A phenylalanine on an exposed strand sits in the middle of the site studied here, with a leucine, a valine and a tyrosine nearby. The target is a halobacterial output domain-containing protein from Halobacteriales, possibly a single domain of it, and the binder is a nanobody. All structures and effects on binding are computed, judged from modelled interfaces rather than measured.

Target sequence: MRRRVTDGGNSVDPTDRTAVRDHLERFSGSGTVTETDDGTLRADFSGRTHVAVAPDGTLDTGMPLHSFAGTPERLVFDHDSGELRAELDGESVYVFRRP

Starting nanobody, numbered sequentially along the chain: QVQLVESGGGLVQAGGSLKVSCAASGRTFDDLMSAWFRQAPGKEREFVSGIIRGGITMYADSVKGRFTISRDNTKNTVSLQMDSLKPEDTAVYYCAAREKLSVNWDSAEIYDYWGQGTQVTVSS

A model of the two together, with the target as the first chain:
Amino acid sequence: MRRRVTDGGNSVDPTDRTAVRDHLERFSGSGTVTETDDGTLRADFSGRTHVAVAPDGTLDTGMPLHSFAGTPERLVFDHDSGELRAELDGESVYVFRRP
Amino acid sequence: QVQLVESGGGLVQAGGSLKVSCAASGRTFDDLMSAWFRQAPGKEREFVSGIIRGGITMYADSVKGRFTISRDNTKNTVSLQMDSLKPEDTAVYYCAAREKLSVNWDSAEIYDYWGQGTQVTVSS
Repeated sequence: MRRRVTDGGNSVDPTDRTAVRDHLERFSGSGTVTETDDGTLRADFSGRTHVAVAPDGTLDTGMPLHSFAGTPERLVFDHDSGELRAELDGESVYVFRRP
Repeated sequence: QVQLVESGGGLVQAGGSLKVSCAASGRTFDDLMSAWFRQAPGKEREFVSGIIRGGITMYADSVKGRFTISRDNTKNTVSLQMDSLKPEDTAVYYCAAREKLSVNWDSAEIYDYWGQGTQVTVSS
């Protein structure tokens, strides 16, 4: 089954601060997103991993064994499956799975 | 057809620095998903770091903060700057690449092109 690339709001421009905050809060839990001094929106998961999105759209994330950083074109939140995907050229280049 | 050639390996004392580089022919690294893997004697080949266009990088946790991957499109090279080296970093370092993007950065089997490797030895 082919998954849609954009299906109404789940595909987020990483520089859209309101959309990133809304989706990250749904993904990590209401009231769990913090904002750092430089405007980066951050969610922590059990103190072992995190998702952070800077004002310029830079994603910084990782699981205990790796880290990912860079500026994807889109962030795709799959709230049902607990996956956050970073996309470049319409392809997923990273998948964060909610622990 | 892509050919990859690593260079810059050598012997260095613990705490020192070394830079390894990978030159590509046949394709620009800007169009490739590329990575460094390493293999110590008796160990499995392991992912070290990867880079694709757009400034997007991935690092194994064991090297984050000590290693920096970079790409030079003018020279068509990908390099790995290795600082604060430890004896555990001793390995043959391999450059690898593939043409299509993937989420499976750390899976050696997705990479179609491999260099011959360059030896890095860190003495205590």

In the starting model, CDR2 runs alongside the target strand bearing that phenylalanine, F68. Binder T57, Y59 and framework D61 form backbone hydrogen bonds with target A69, S67 and L65, respectively. From CDR3, L101, V103 and W105 reach the target segment from L88 to V95. Each step alters the parent, the best design so far, and every change is to the binder.

Step 1, I52P/R53E in CDR2, gives a far poorer predicted binder. In the parent, I52 rests against target L88 and V93, while R53 lies on L88 and forms a salt bridge with target D89. The variant cannot be placed with confidence, so its contacts are unknown. Glutamate would put a negative charge beside D89, and proline could distort the start of the loop. Either may be responsible.

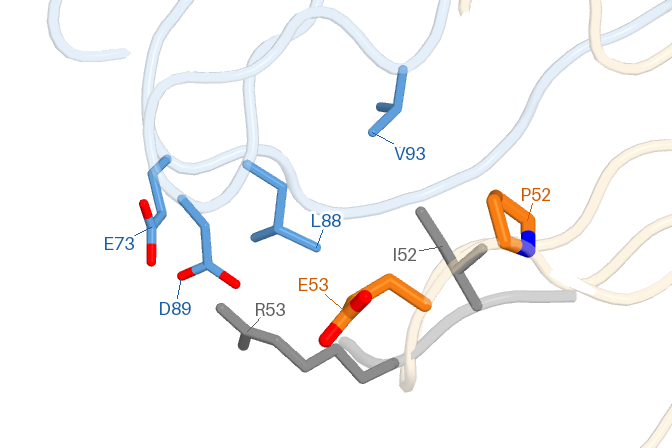
I52P/R53E near target E73, L88, D89 and V93, with old side chains in gray, new ones in orange and target residues in blue. Only one of the repeated predictions is pictured each time, with dashes for its possible hydrogen bonds; the text goes by what most predictions agree on, which may be fewer bonds.

With R53Y/G54Y in step 2, predicted affinity falls steeply, and no reliable binding mode emerges. Tyrosine cannot reproduce the salt bridge from R53 to target D89. The second ring replaces a glycine that only grazes target T71, and adjacent aromatics may be hard to fit into this turn.

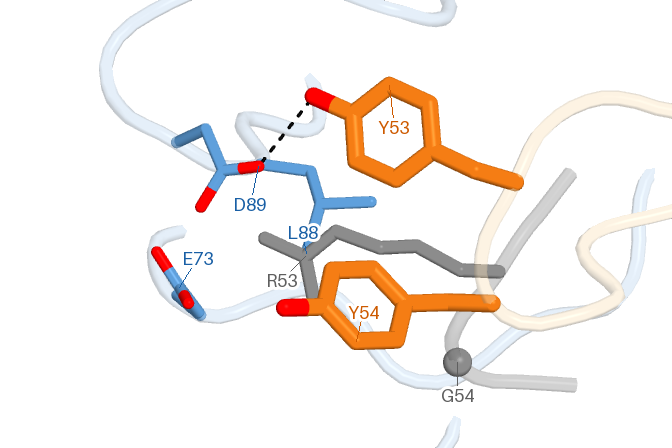
R53Y/G54Y beside target E73, L88 and D89.

Step 3 introduces G55Q/I56L, and the modelled interaction gets much stronger. L56 keeps the isoleucine's contacts with target F68, G70 and T71 and also reaches V93. Q55 remains peripheral, brushing target A69, G70, T71 and L88. Elsewhere, binder W105 now meets F68, while I52 leaves L88. Leucine branches farther from the backbone than isoleucine and may fit this hydrophobic patch better, although the changes are not tested separately. This design becomes the parent.

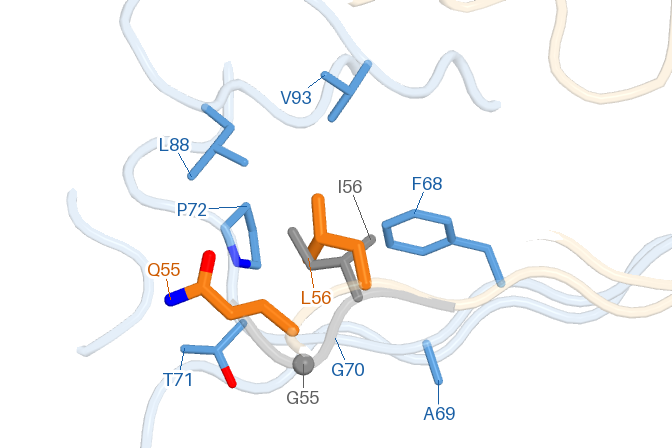
G55Q/I56L with target F68, A69, G70, T71, L88 and V93.

Step 4, M58W/S102I, ranks far lower and yields no dependable model of the complex. The parent's M58, in CDR2, lies against target H66, F68 and Y94, whereas S102, in CDR3, only skims target S92 and V93. A flexible methionine can adapt to the surrounding rings, and a bulky, rigid tryptophan may not. The isoleucine could also contribute.

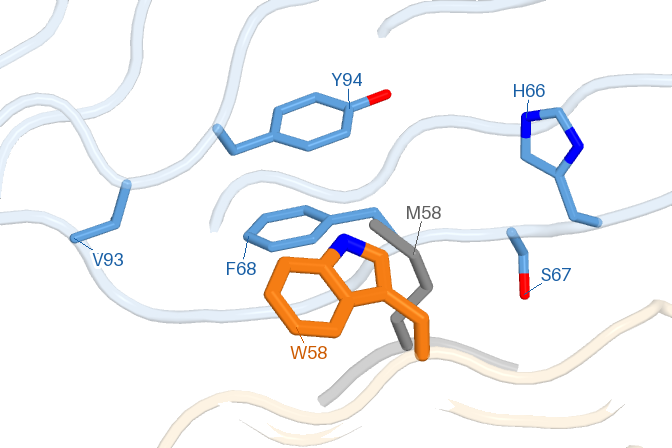
M58W among target H66, F68 and Y94.

M58H/L101V, in step 5, brings a large predicted loss, with the binder's position left uncertain. Histidine puts a shorter, more polar group where methionine meets target H66, F68 and Y94. Valine shortens the CDR3 side chain that rests on target V93. Both plausibly reduce hydrophobic contact.

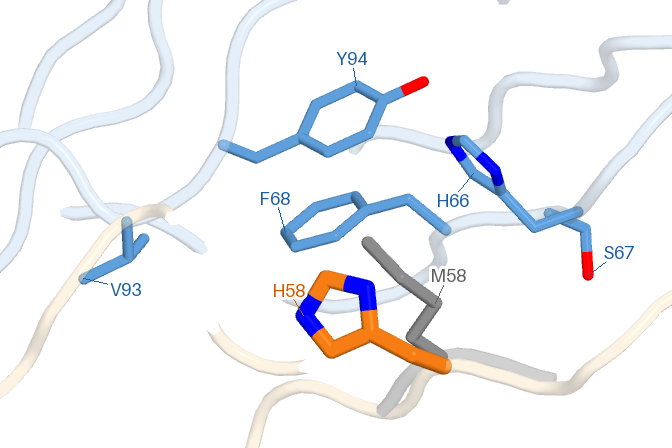
M58H beside target H66, F68, V93 and Y94.

In step 6, L56I/V103P makes the modelled interaction much weaker. I56 retains target F68 but loses G70, T71 and V93, and binder W105 also disengages from F68. P103 covers the same target stretch as the valine, S92 to V95. The contacts therefore point toward position 56, where the shape of the side chain appears to matter even at equal size.

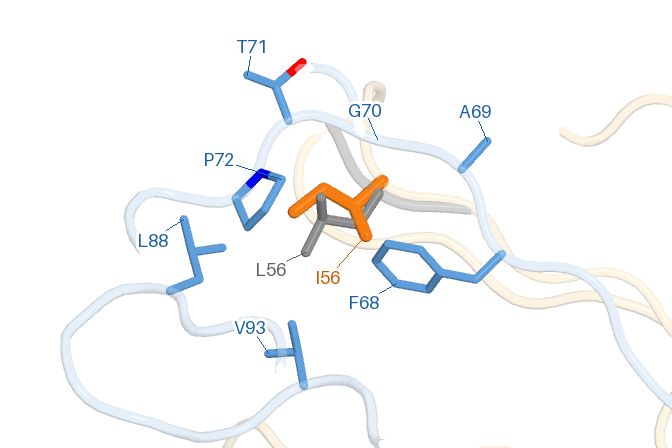
L56I with target F68, G70, T71 and V93.

Step 7 combines L56P/Y59S, and predicted affinity drops sharply. No trustworthy arrangement is found. Proline lacks the leucine's reach across target F68, G70, T71 and V93, and may bend the backbone just before it pairs with the target strand. Serine could in principle keep Y59's backbone bond to target S67, but gives up a large side chain.

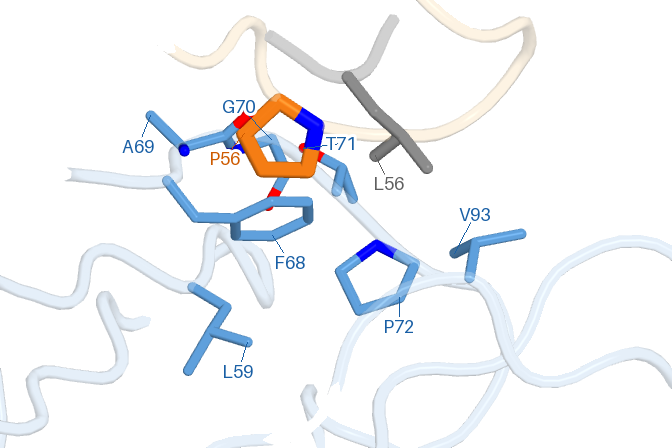
L56P, overlaid on the parent's pose, near target F68, G70, T71 and V93.

Q55N/V103P ranks lower in step 8. The shorter asparagine still grazes target A69 and G70 but no longer reaches T71 or L88. Proline keeps target S92, V93 and Y94 while losing V95. These differences are small and do not establish which change is costly.

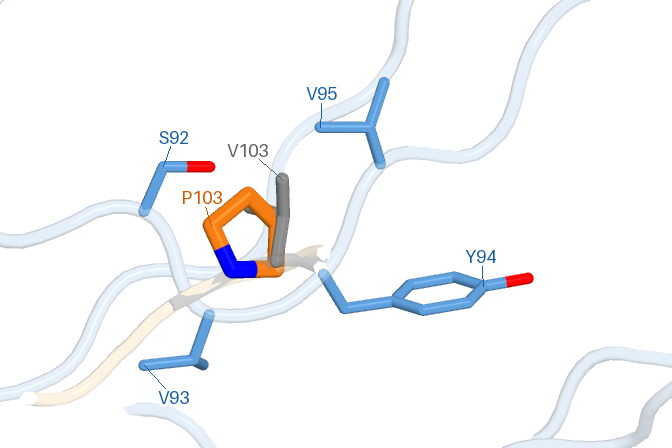
V103P along target S92, V93, Y94 and V95.

Step 9, Q55G/L56I/S107F, is a poorer predicted binder. It restores the starting residues at 55 and 56 and adds a ring in CDR3, where serine has no consistent contact. F107 reaches target M1 and R2, binder V103 picks up R3, and binder I52 and L101 gain L88 and E91, respectively. However, position 56 trades target V93 for L88, and W105 again loses F68. The added contacts apparently do not make up for the altered fit around F68.

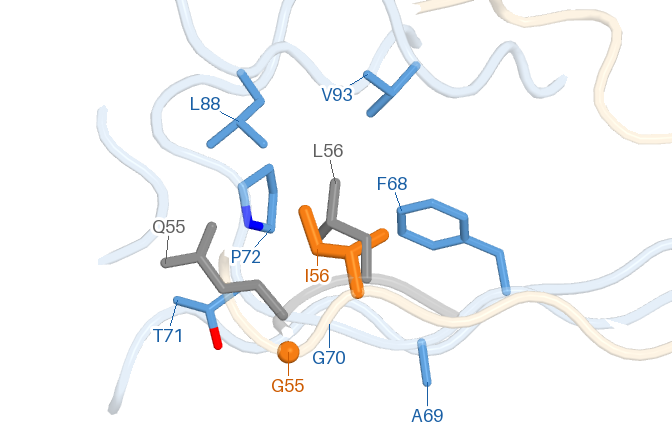
Q55G/L56I near target F68, G70, T71, L88 and V93.

For R53G/Y59L/L101F, step 10, the result is a predicted loss. Glycine gives up the salt bridge to target D89 and only brushes L88. F101 adds L88 to the leucine's contact with target V93, and L59 preserves the backbone bond to target S67. Binder T57 gains a hydrogen bond to the backbone of target A69, while M58 loses target Y94. The missing charge pair is a likely factor, since every replacement of R53 so far accompanies a lower rank, though none is tested alone.

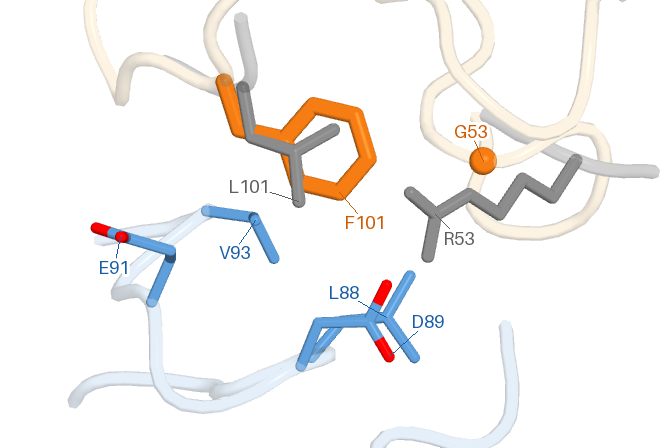
R53G/L101F with target L88, D89, E91 and V93.

Step 11 makes M58Y/D106N, and the modelled interaction weakens. Y58 keeps target F68 and Y94 and hydrogen-bonds to the backbone of V93, but leaves H66. In CDR3, D106 touches and hydrogen-bonds to target H66, whereas N106 has no stable partner. The neighbours also rearrange: W105 moves from target F68 to H66 and Y94, L56 loses T71, V103 loses Y94 and L101 gains E91. A ring at 58 may disturb this cluster, although the lost aspartate bond could equally matter.

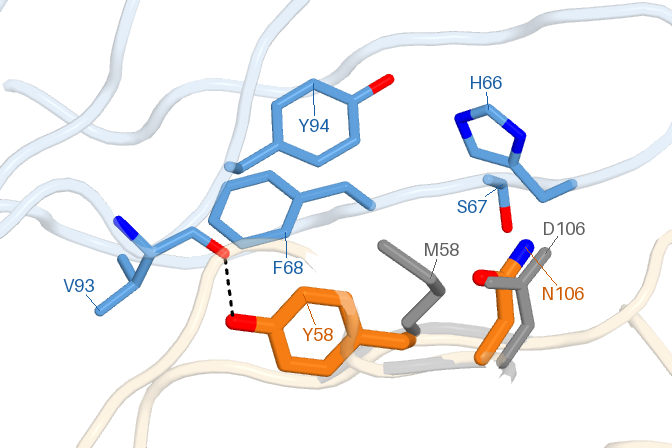
M58Y/D106N around target H66, F68, V93 and Y94.

In step 12, I52M/G54R/V103P raises predicted affinity. Where glycine has no lasting contact, R54 lies against target T71, E73 and L88 and forms hydrogen bonds with T71, including one between the backbones. A long, positive side chain suits this acidic edge of the site. M52 keeps the isoleucine's contact with target V93, binder L56 gains target P72, and P103 holds S92, V93 and Y94 without V95. R54 is the most plausible source of the gain, but is not isolated. The result also shows that P103 can be accommodated, despite steps 6 and 8. All three changes pass into the new parent.

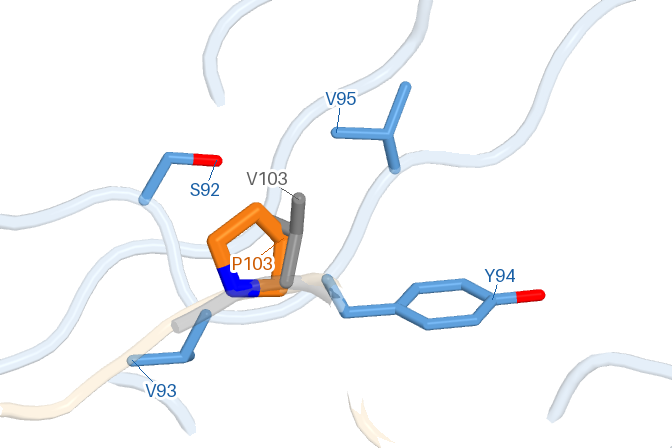
V103P against target S92, V93, Y94 and V95.

T57Y/S102A/W105F, in step 13, produces a far poorer predicted binder. W105 rests on target F68 and donates a hydrogen bond to the backbone of V93. Phenylalanine has no ring NH for that bond and settles on target H66 and Y94 instead. Y57 keeps the backbone pairing with target A69 and adds packing there, while A102 stays as marginal as the serine. Binder R54 also loses its backbone pairing and packing with target T71, and M58 loses H66. Removing the tryptophan probably matters, though the tyrosine may help unsettle CDR2.

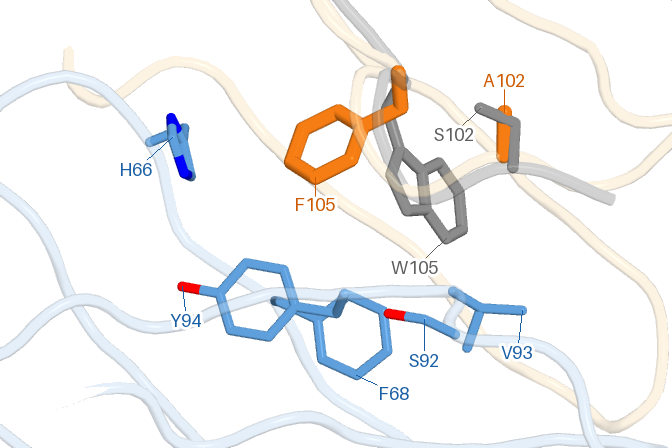
S102A/W105F with target H66, F68, S92, V93 and Y94.

Predicted affinity falls in step 14, with L56I/T57N/L101M. I56 keeps target F68, G70 and T71 but gives up the leucine's present contacts with P72 and L88. N57 maintains the backbone bond to target A69. M101 adds target E91 to L88 and V93, and binder K100 forms a new salt bridge with E91. As in steps 6 and 9, a return to isoleucine accompanies a loss, which supports leucine as the better shape here.

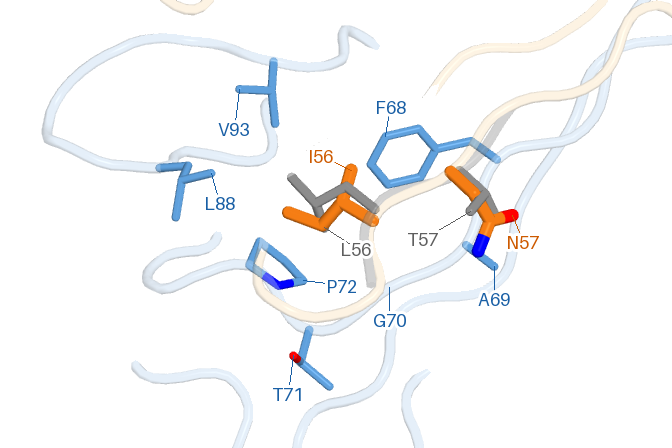
L56I/T57N beside target F68, A69, G70, T71, P72 and L88.

Step 15, M33Q/T57V, is a better predicted binder. Valine resembles threonine in shape but has a methyl in place of the hydroxyl. It keeps the backbone bond to target A69 and now also nestles against that residue. Y57 made similar contact in step 13, so any advantage may depend on a compact side chain. Position 33, in CDR1, makes no steady contact before or after, though an indirect effect remains possible. Both changes are carried forward.

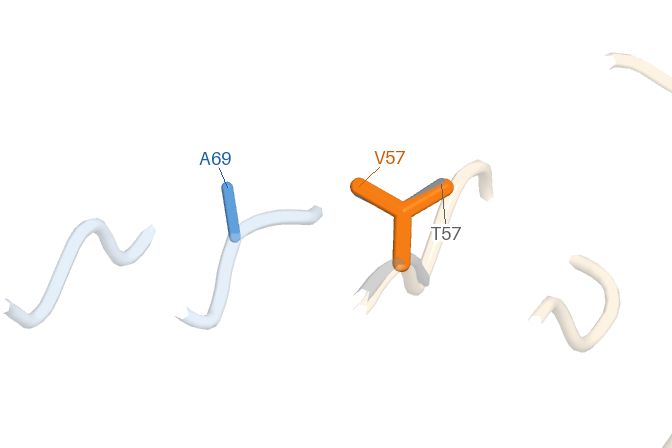
T57V next to target A69.

With L101Y/P103T in step 16, the design ranks about level with the parent, which is retained. Y101 covers target L88 and V93 as leucine does. T103 keeps target S92, V93 and Y94 and adds V95. These CDR3 positions seem to accept some variety, provided the same surface stays covered.

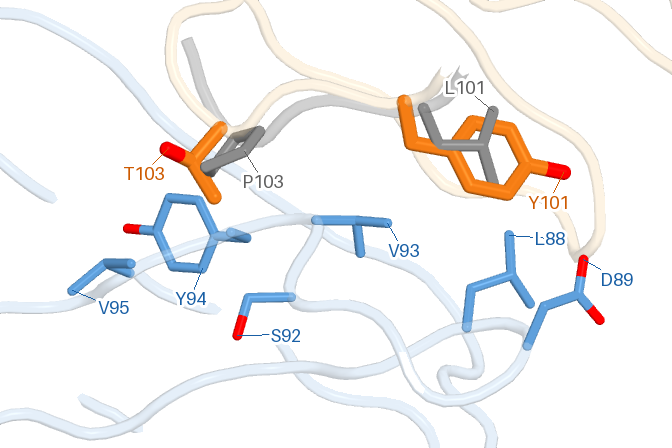
L101Y/P103T with target L88, S92, V93, Y94 and V95.

The best design overall comes from step 15 and carries M33Q/I52M/G54R/G55Q/I56L/T57V/V103P. It ranks far above the starting nanobody, and its interface is predicted with confidence.

Final sequence: QVQLVESGGGLVQAGGSLKVSCAASGRTFDDLQSAWFRQAPGKEREFVSGIMRRQLVMYADSVKGRFTISRDNTKNTVSLQMDSLKPEDTAVYYCAAREKLSPNWDSAEIYDYWGQGTQVTVSS

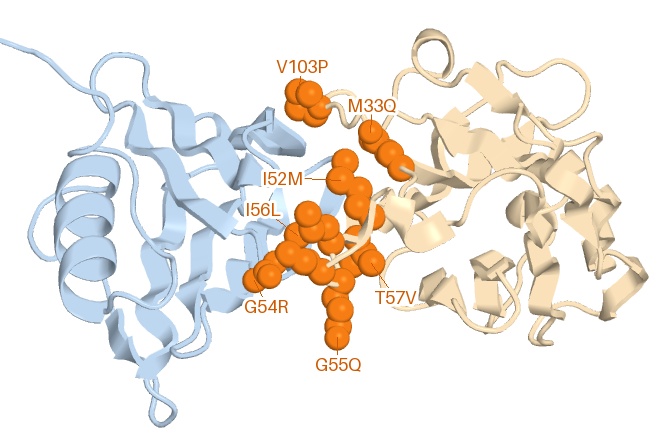
The final complex, with the target in pale blue, the binder in pale orange and side chains that differ from the start as orange spheres.

The predictions favor a binder that pairs its backbone with the target's exposed strand, using positions 54, 57, 59 and 61 against target T71, A69, S67 and L65. Around target F68, they favor leucine at 56, flexible methionine at 58 and tryptophan at 105, which also bonds to the backbone of target V93. Arginines at 53 and 54 suit the acidic edge, where R53 forms salt bridges with target E73 and D89 in the final model. A compact valine fits at 57, while positions 52, 101 and 103 supply largely nonpolar cover for target L88 and S92 to Y94, with more latitude in the side chain.

Most preferences are inferred from combined changes. With that limit, the predictions argue against removing the positive charge at 53, placing proline at 52, using isoleucine or proline at 56, putting a ring at 58, or replacing W105. New contacts at the margins do not appear to compensate for a poorer fit around target F68.